# Nanobody design against a Micrococcales protein-tyrosine-phosphatase

Target, a protein-tyrosine-phosphatase from Micrococcales: MHTFSILTVCSGNICRSPLAEQLLRVGLASWPQIQLASAGTIGLTGQGMPAQAADLSRHFGGDPSAHVAQELTEQHVQSANLVFAMSREHRRAIVELVPRAIRYTFTIREFARLVADLTDDDLDEAAALPIDDLVGRLSTLIGLAASQRGAVAPLVSADDDDVVDPYRRSDEVYVESAQQLVPAINAVTALFHRAATVQPK

Starting nanobody, numbered sequentially along the chain: QVQLQESGGGLVQAGGSLRLSCAASAALRRITSAGWYRQAPGKERAAAAAAFQNGGTLAADSVKGRFTISRDNAKNTVYLQMNSLKPEDTAVYYCAAQPKSSPYRQYWGQGTQVTVSS

This is the structural model for those sequences.
């Protein structure tokens, strides 16, 4: 069976990347062919999510109960169709580990920025595939997003592509982290829905 | 360009209430997420509350139960209802928002002063 694999990556794999994994799973639950996983560049192997991060997941409908942190490996990156880094530092670490992954690795906020203005006409490649070829349709989005790196104006502040690290920080930092991350997740899930359902012209 | 305009700040006695408003420019029709941040003298700016497109909200523990963030999607306006105000709530309050058309970009207002006297 064809699957479309998404990997989310932060440092410890206990706050940002498992939250992203769980919320993407919720938003993409209609398509069992989409598989989610997360890992950390300095993974706190074996640990669950801190209470504040788990509470955020539950607040947005995620299920944090089964999460077990793991360290990022080359195999994780090589096996993924799409990798979402939580920050530019994480994106750099992923690409240093597997250089060819630059073609399918984005910060999640970068991805949201790159695809923000796409219309259904921009989805012609996905629309040309049968509606039951979900993996093929979603795969067109990777090249489409990458092509936007040359077309979309650079950020005024590069930090706007990062999700702030809330680990061992105040509740206010968790609120800020959620405000940064959740809209990017919603942009991803909305685009995936559009690509999965767009009709041929 | 997108602009956010805060209003409703001022001087209030402890235990009192204020309602802050954040109106987006006509270029924004919908806000996918919004937040109220505050910066007290000598402190870093910190998130007090956030509201999301699905209607969910978050509040920092220091204001939970006292501050309520809400949205009027028709007016593209975000509110912060502040009740049971304490002198520790004295700060400049900033609105921040990510519009639907630019969900990757956070826009900031210029801030409004809230002063809570004892």
């Amino acid at each position: 069976m064809h699957t479309f694999s998404i990997l989310t990556v932060c440092s410890g794999n206990i706050c940002r990347s498992p939250l992203a994994e769980q919320l993407l799973r919720v938003g993409l639950a209609s398509w069992p062919q989409i598989q989610l996983a997360s890992a950390g560049t300095i993974g706190l192997t074996g640990q669950g999510m801190p209470a504040q991060a788990a509470d955020l997941s539950r607040h947005f409908g995620g299920d944090p109960s089964a999460h077990v942190a793991q360290e990022l490996t080359e195999q994780h990156v090589q096996s993924a169709n799409l990798v979402f880094a939580m920050s530019r530092e994480h994106r750099r670490a992923i690409v240093e580990l597997v250089p060819r992954a630059i073609r399918y690795t984005f910060t999640i906020r970068e991805f949201a920025r790159l695809v923000a203005d796409l219309t259904d006409d921009d989805l012609d490649e996905a629309a040309a595939l049968p509606i039951d070829d979900l993996v093929g349709r979603l795969s067109t989005l990777i090249g489409l997003a990458a092509s936007q790196r040359g077309a979309v104006a650079p950020l005024v502040s590069a930090d706007d592509d990062d999700v702030v690290d809330p680990y061992r920080r105040s509740d206010e930092v968790y609120v800020e982290s959620a405000q940064q991350l959740v809209p990017a997740i919603n942009a991803v899930t909305a685009l995936f829905h559009r690509a999965a359902t767009v009709q041929p012209k | 360009q997108v602009q956010l305009q805060e209003s409703g700040g001022g001087l209030v006695q402890a235990g009192g209430s204020l309602r802050l408003s954040c109106a987006a420019s006509a270029a924004l029709r919908r806000i996918t997420s919004a937040g109220w941040y505050r910066q007290a003298p000598g402190k870093e700016r910190a998130a007090a509350a956030a509201a999301f497109q699905n209607g969910g909200t978050l509040a920092a523990d220091s204001v939970k139960g006292r501050f309520t963030i809400s949205r009027d999607n028709a007016k593209n306006t975000v509110y912060l209802q502040m009740n049971s105000l304490k002198p520790e709530d004295t700060a400049v309050y900033y609105c921040a928002a990510q519009p639907k058309s630019s969900p990757y970009r956070q826009y900031w207002g210029q801030g409004t002063q809230v002063t809570v006297s004892s």

All structures and effects on binding here are a model's predictions, and none was measured.

## Step 1: L58T + Y104L

In the starting design, the first template, CDR2's Leu58 packed against the target's Leu56, His59, Phe60 and Val175. CDR3's Tyr104 rested on the target's Arg113 and Leu155. Introducing L58T + Y104L sharply decreased the binder's predicted affinity, and the template was kept.

The variant had no reliable pose from which to read contacts. Threonine is shorter and more polar than leucine and may have filled the largely hydrophobic patch poorly, but either swap could have been responsible.

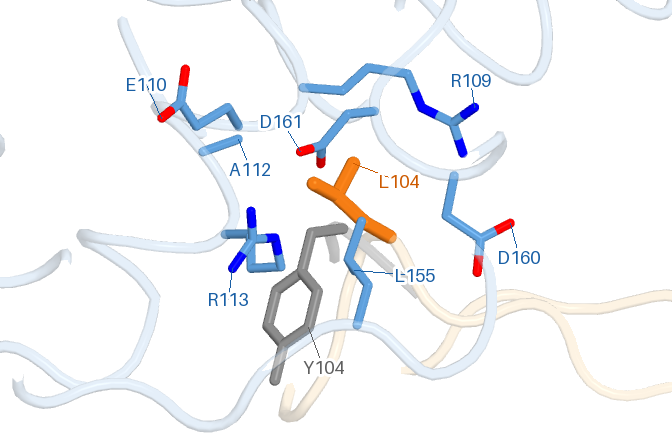
Y104L among target residues including Arg113 and Leu155, with the old side chain gray, the new one orange and the target's residues blue. Dashes in these pictures mark polar contacts in a single prediction; the text follows the consensus of the predictions, so the two can differ.

## Step 2: S33N

Ser33, in CDR1, only grazed the target's Gln179 and Pro183. Relative to the template, S33N raised the predicted affinity, and the variant became the new template.

Asn33 packed against Pro183. Its longer side chain probably bridged a gap to the target helix while staying polar enough to sit beside Gln179.

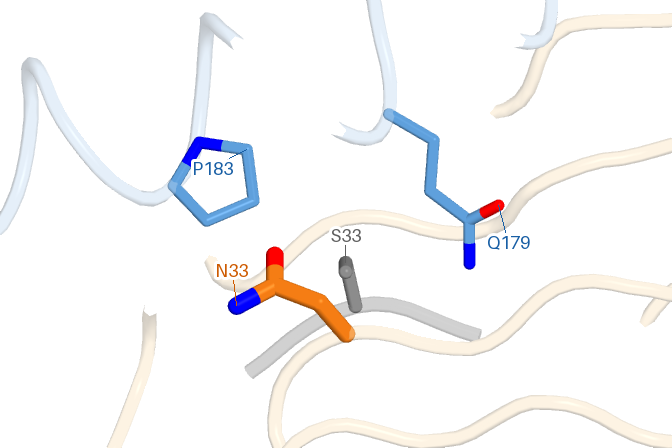
S33N with the target's Gln179 and Pro183.

## Step 3: L58T + A59D + Q106H

Leu58 sat in its patch around the target's Phe60, and its neighbor Ala59 brushed the target's Asp171 and Val175. In CDR3, Gln106 hydrogen-bonded to the target's Gln179. According to the prediction, these swaps made the binder far worse at holding the target, and they were dropped.

The model could not place the variant with confidence. L58T was shared with step 1, which cast suspicion on it, but Asp59 also put a negative charge near Asp171, and His106 may not have preserved the hydrogen bond.

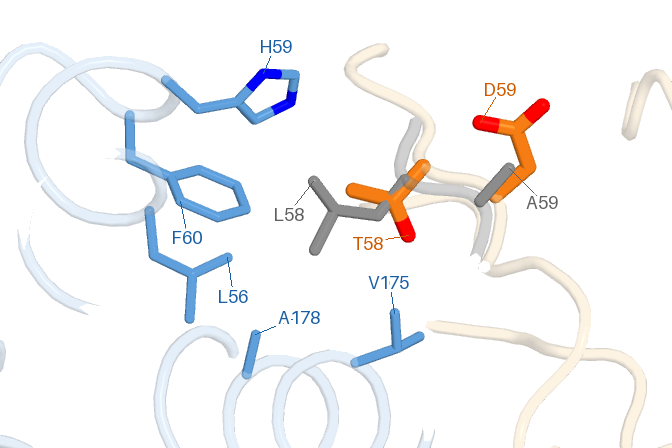
L58T + A59D laid onto the template's pose, with the target's Leu56, His59, Phe60, Val175 and Ala178.

## Step 4: S102W

Ser102, in CDR3, had no steady contact with the target. The computed result for S102W was a loss in affinity, so serine stayed.

Trp102 packed against the target's Asp117 and Val152, and its backbone hydrogen-bonded to Asp117. The binder's Tyr104 also gained packing on Pro183. These added contacts did not explain the loss, though the bulky ring may have shifted the loop unfavorably.

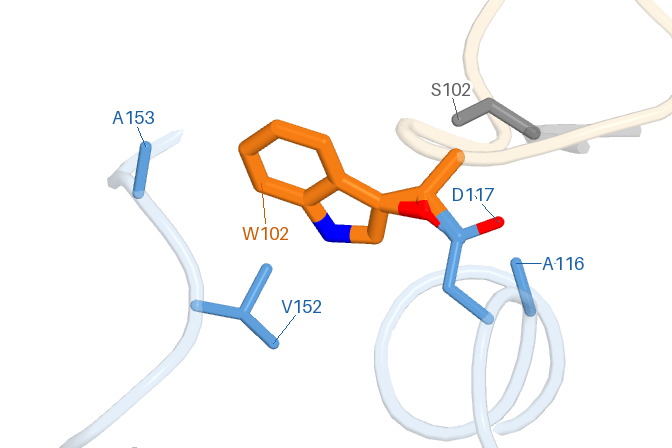
S102W with the target's Ala116, Asp117, Val152 and Ala153.

## Step 5: F52S + Q53D + L58Y

All of these positions lay in CDR2. Phe52 packed on the target's Phe60, Ala178, Gln179 and Val182, Gln53 skimmed its Asn186, and Leu58 filled the adjoining patch. The combination was predicted to be a large loss for binding and was discarded.

No dependable pose emerged. Serine removed a large nonpolar surface, and tyrosine may have been too big for the space leucine occupied, but the effects could not be separated.

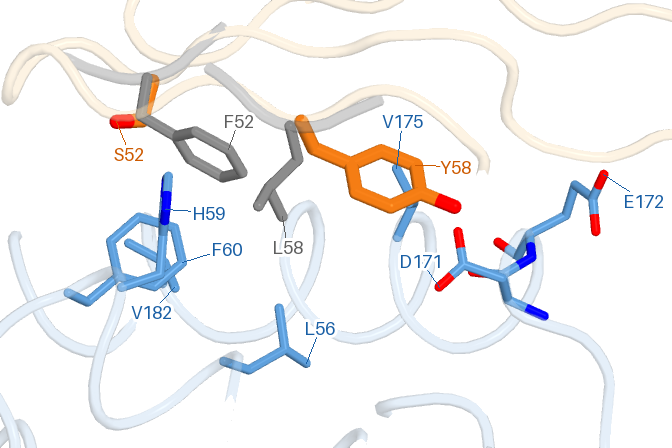
F52S + L58Y laid onto the template's pose, with target residues including Leu56, His59, Phe60, Val175 and Val182.

## Step 6: T57R

Thr57, in CDR2, hydrogen-bonded through its backbone to the target's His59. Introducing T57R left the predicted affinity essentially unchanged, and the template stood.

Arg57 made the same bond and added nothing. A main-chain contact can survive a very different side chain, which probably explained the tolerance.

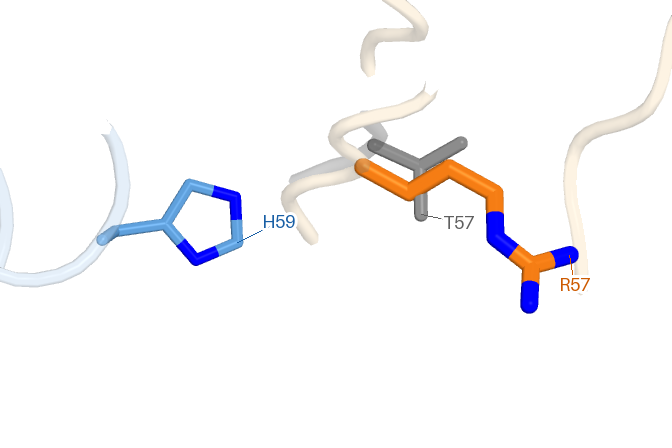
T57R with the target's His59.

## Step 7: G35H + L58I + R105N

CDR1's Gly35 lay just within reach of the target's Gln179, and CDR3's Arg105 grazed its Val156. Leu58 was still packed against the target's Leu56, His59, Phe60 and Val175. With these swaps, the modelled affinity fell far below the template's, and none was retained.

The complex could not be modelled confidently. Histidine may have crowded the space that glycine left open, and isoleucine, though as hydrophobic as leucine, branches closer to the backbone and may have fitted differently. No single swap could be blamed.

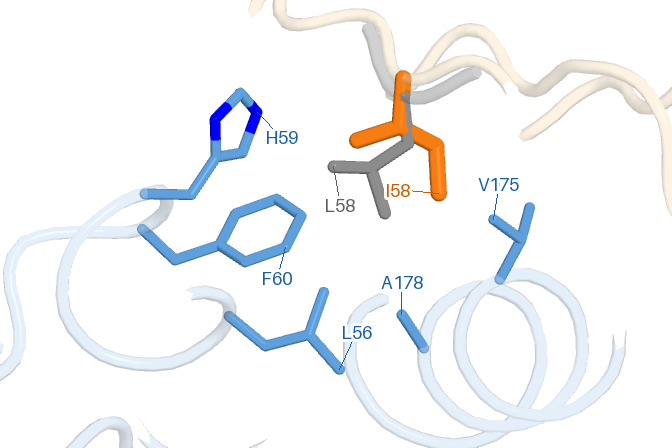
L58I laid onto the template's pose, with the target's Leu56, His59, Phe60, Val175 and Ala178.

## Step 8: A59Y

The binder's Ala59 made only glancing contact with the target's Asp171 and Val175. The prediction was that A59Y made the binder worse at holding the target, so alanine remained.

Tyr59 merely brushed Val175 and no longer reached Asp171. The ring found nothing to pack against, but the contacts gave no clear cause for the decline.

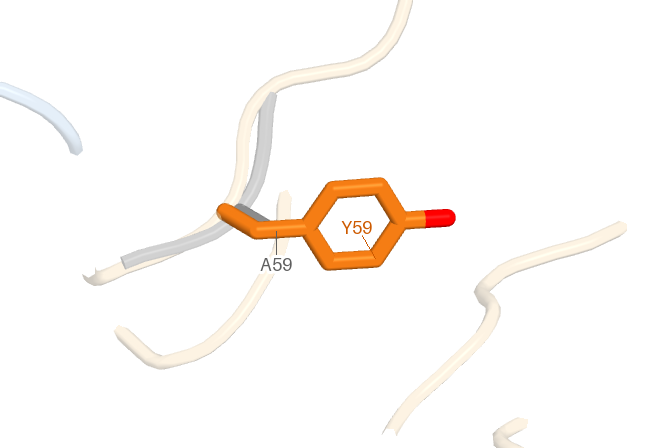
A59Y, with no target residue close enough to be drawn.

## Step 9: F52V

The ring of the binder's Phe52 lay against the target's Phe60, Ala178, Gln179 and Val182. The model's read on F52V was a large loss in affinity, and phenylalanine was kept.

The variant lacked a credible pose, and this time a single swap was responsible. Valine is nonpolar but much smaller, so the site probably needed the ring's size and reach. That reading also fitted the serine in step 5.

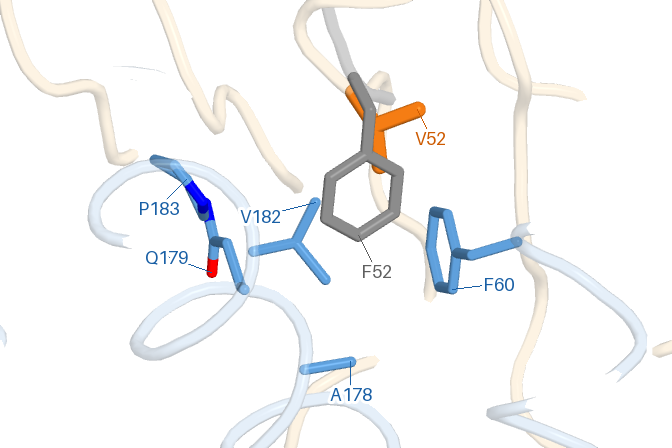
F52V laid onto the template's pose, with the target's Phe60, Ala178, Gln179, Val182 and Pro183.

## Step 10: Y104H

In the current template, Tyr104 packed on the target's Ala112, Arg113 and Leu155. Y104H was predicted to make little difference to binding and was not adopted.

His104 kept Ala112 and Arg113 and traded Leu155 for Ala116. Tyrosine itself therefore seemed dispensable, with a smaller, more polar ring serving about as well.

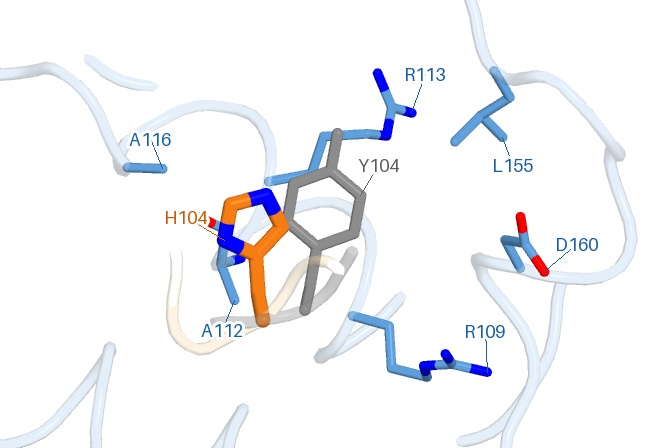
Y104H with target residues including Ala112, Arg113, Ala116 and Leu155.

## Step 11: G56V + Y104N

Gly56, in CDR2, had no consistent target contact, while Tyr104 lay on the target's Ala112, Arg113 and Leu155. Introducing G56V + Y104N increased the predicted affinity, and both swaps entered the template.

Val56 packed on the target's Phe60. Asn104 hydrogen-bonded to the target's Asp161 and to the backbones of Arg109 and Asp160, while its own backbone bonded to Arg109. It also packed against Arg109, Arg113 and Asp160. The binder's Gln106 lost its bond to Gln179.

Valine plausibly extended the hydrophobic patch, and an amide, able to both donate and accept hydrogen bonds, suited the charged surroundings of position 104. Neither swap was tested alone, so the credit could not be divided.

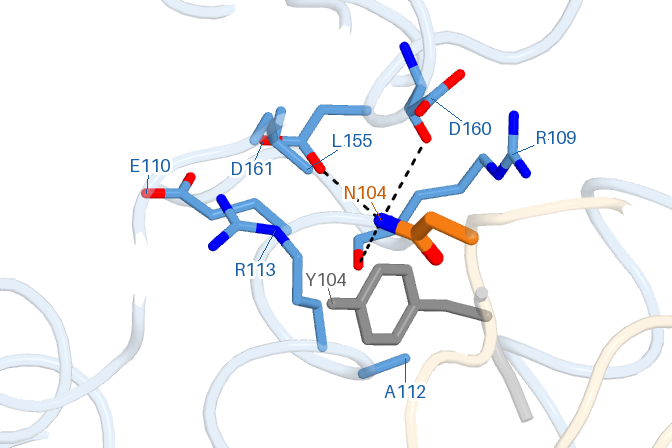
Y104N with target residues including Arg109, Arg113, Asp160 and Asp161.

## Step 12: A34V + K100I

CDR1's Ala34 was barely in contact with the target's Gln179, as was CDR3's Lys100 with its Ala116. Relative to the template, the pair neither raised nor lowered the predicted affinity appreciably, and it was set aside.

Val34 and Ile100 stayed just as marginal, and the binder's Asn33 lost its packing on Pro183. The extra hydrophobic surface probably lay too far from the target to help.

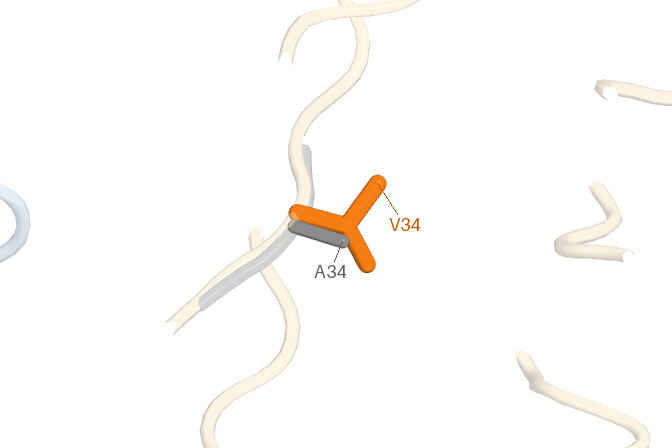
A34V, with no target residue near enough to be shown.

## Step 13: A34V

Here Ala34, at the fringe of the target's Gln179, was swapped alone. According to the prediction, A34V left the binder about as good at holding the target, and the template did not change.

Val34 again only grazed Gln179. The binder's Asn33 lost Pro183, while its Arg105 gained packing on the target's Val156, small shifts that may have offset each other.

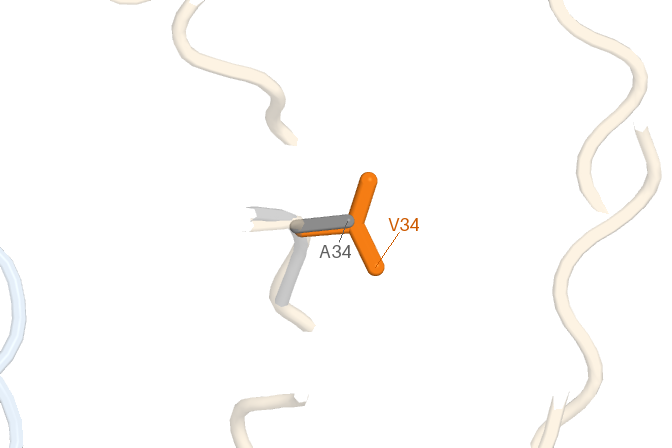
A34V on its own, with no target residue in drawing range.

## Step 14: Q53E + V56T + N104Q

Gln53 skimmed the target's Asn186, Val56 packed on its Phe60, and Asn104 bonded to its Arg109, Asp160 and Asp161. The model suggested no real difference in affinity for this set, so the template was retained.

Glu53 had no steady contact, and Thr56 packed on the target's His59 and Phe60. Gln104 gave up the aspartates but hydrogen-bonded to Arg109 and packed on Arg109, Ala112, Arg113 and Ala184. The binder's Gln106 regained its bond to Gln179. Threonine resembles valine in shape and glutamine keeps the amide, which may explain why the set was tolerated.

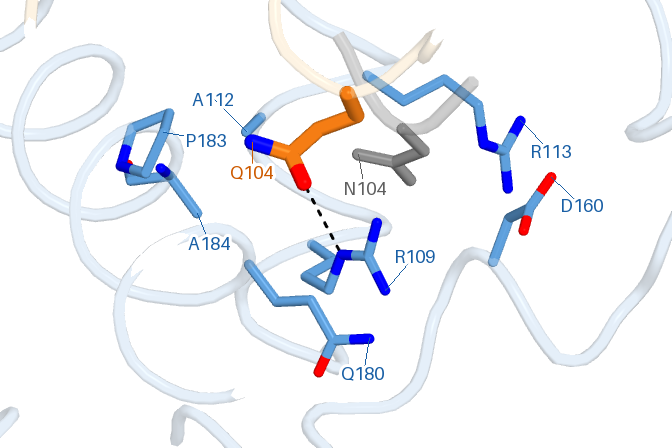
N104Q with target residues including Arg109, Ala112, Arg113 and Ala184.

## Step 15: R29S + T32E + Q98T

In CDR1, Arg29 had no steady target contact and Thr32 packed on the target's Pro183. CDR3's Gln98 by now only brushed the target's Arg109, Gln179 and Pro183. Together the swaps were a predicted gain for binding, and the variant became the template.

Glu32 kept Pro183 and reached the target's Asn186, packing against it and forming a hydrogen bond. Thr98 packed on Pro183, while Ser29 made no steady contact. The binder's Val56 picked up His59, and its Pro103 picked up Ala112. Lost were Asn33's packing on Pro183, Thr57's backbone bond to His59 and Asn104's bond to the Arg109 backbone.

A closer fit around Pro183 and Asn186 was a plausible reason for the gain, although no swap was isolated.

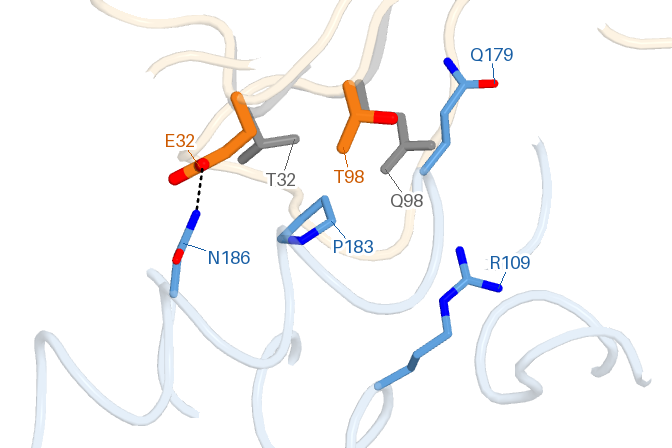
T32E + Q98T with the target's Arg109, Gln179, Pro183 and Asn186.

## Step 16: G35K

The binder's Gly35 only just touched the target's Gln179. Introducing G35K greatly decreased the predicted affinity, and glycine stayed.

The model found no trustworthy pose. Gln179 was already closely surrounded by binder residues, probably leaving no room for lysine. The same crowding could have affected histidine in step 7.

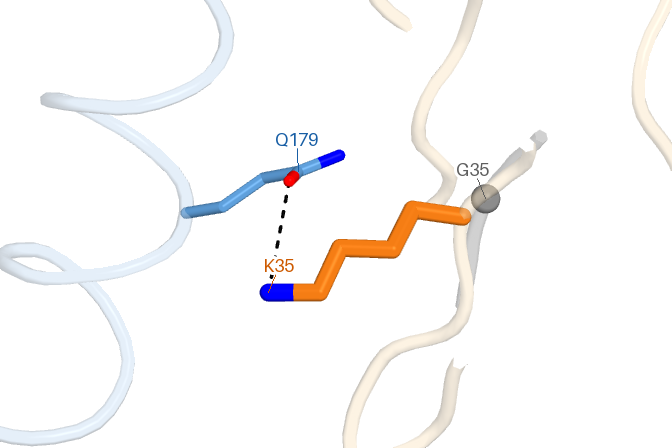
G35K laid onto the template's pose, with the target's Gln179.

## Final design and what the target favors

The best design came from step 15 and carried R29S + T32E + S33N + G56V + Q98T + Y104N. Its interface was modelled with confidence, and its predicted binding was far better than that of the starting design.

Final sequence: QVQLQESGGGLVQAGGSLRLSCAASAALSRIENAGWYRQAPGKERAAAAAAFQNGVTLAADSVKGRFTISRDNAKNTVYLQMNSLKPEDTAVYYCAATPKSSPNRQYWGQGTQVTVSS

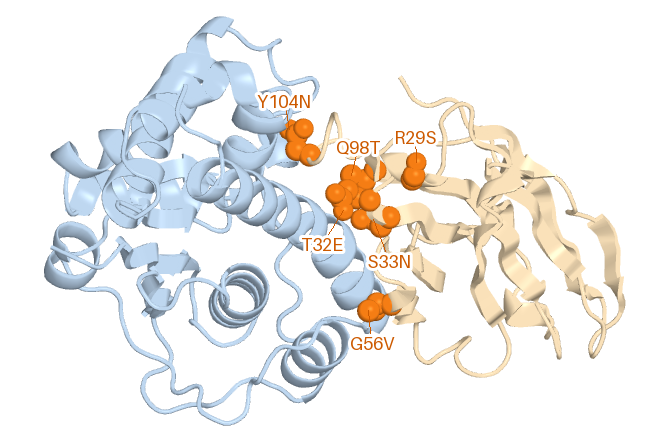
The whole final complex, with the target pale blue, the binder pale orange and the side chains that differ from the start as orange spheres.

The predictions favored a hydrophobic CDR2 against the target's helical surface around Phe60, Val175 and Val182. A large ring at binder position 52 had the clearest support. Leucine was the safest choice at 58, since every variant replacing it fared far worse, though all carried other swaps too. A compact valine or threonine at 56 fitted beside the target's His59 and Phe60.

Around the target's Gln179, the predictions favored hydrogen-bonding side chains with room to fit. In the final model, the binder's Asn33 and framework Tyr37 both bonded to it, Ala50 packed against it, and position 35 remained glycine. Nearby, Glu32 bonded to the target's Asn186 and joined Thr98 and Pro103 on its Pro183. The framework also covered the target's Glu172 with Ala46 and Ala60 and bonded to it through Ser62, while Asp61 remained close to the like-charged target residue Asp171.

At binder position 104, a polar side chain suited the target's Arg109, Arg113 and Asp161, with asparagine carried forward and histidine and glutamine apparently tolerated. The predictions argued against shrinking Phe52, putting a long side chain at 35, or placing bulky aromatics at 59 or 102. The swaps tried at 34, 57 and 100 brought no predicted benefit.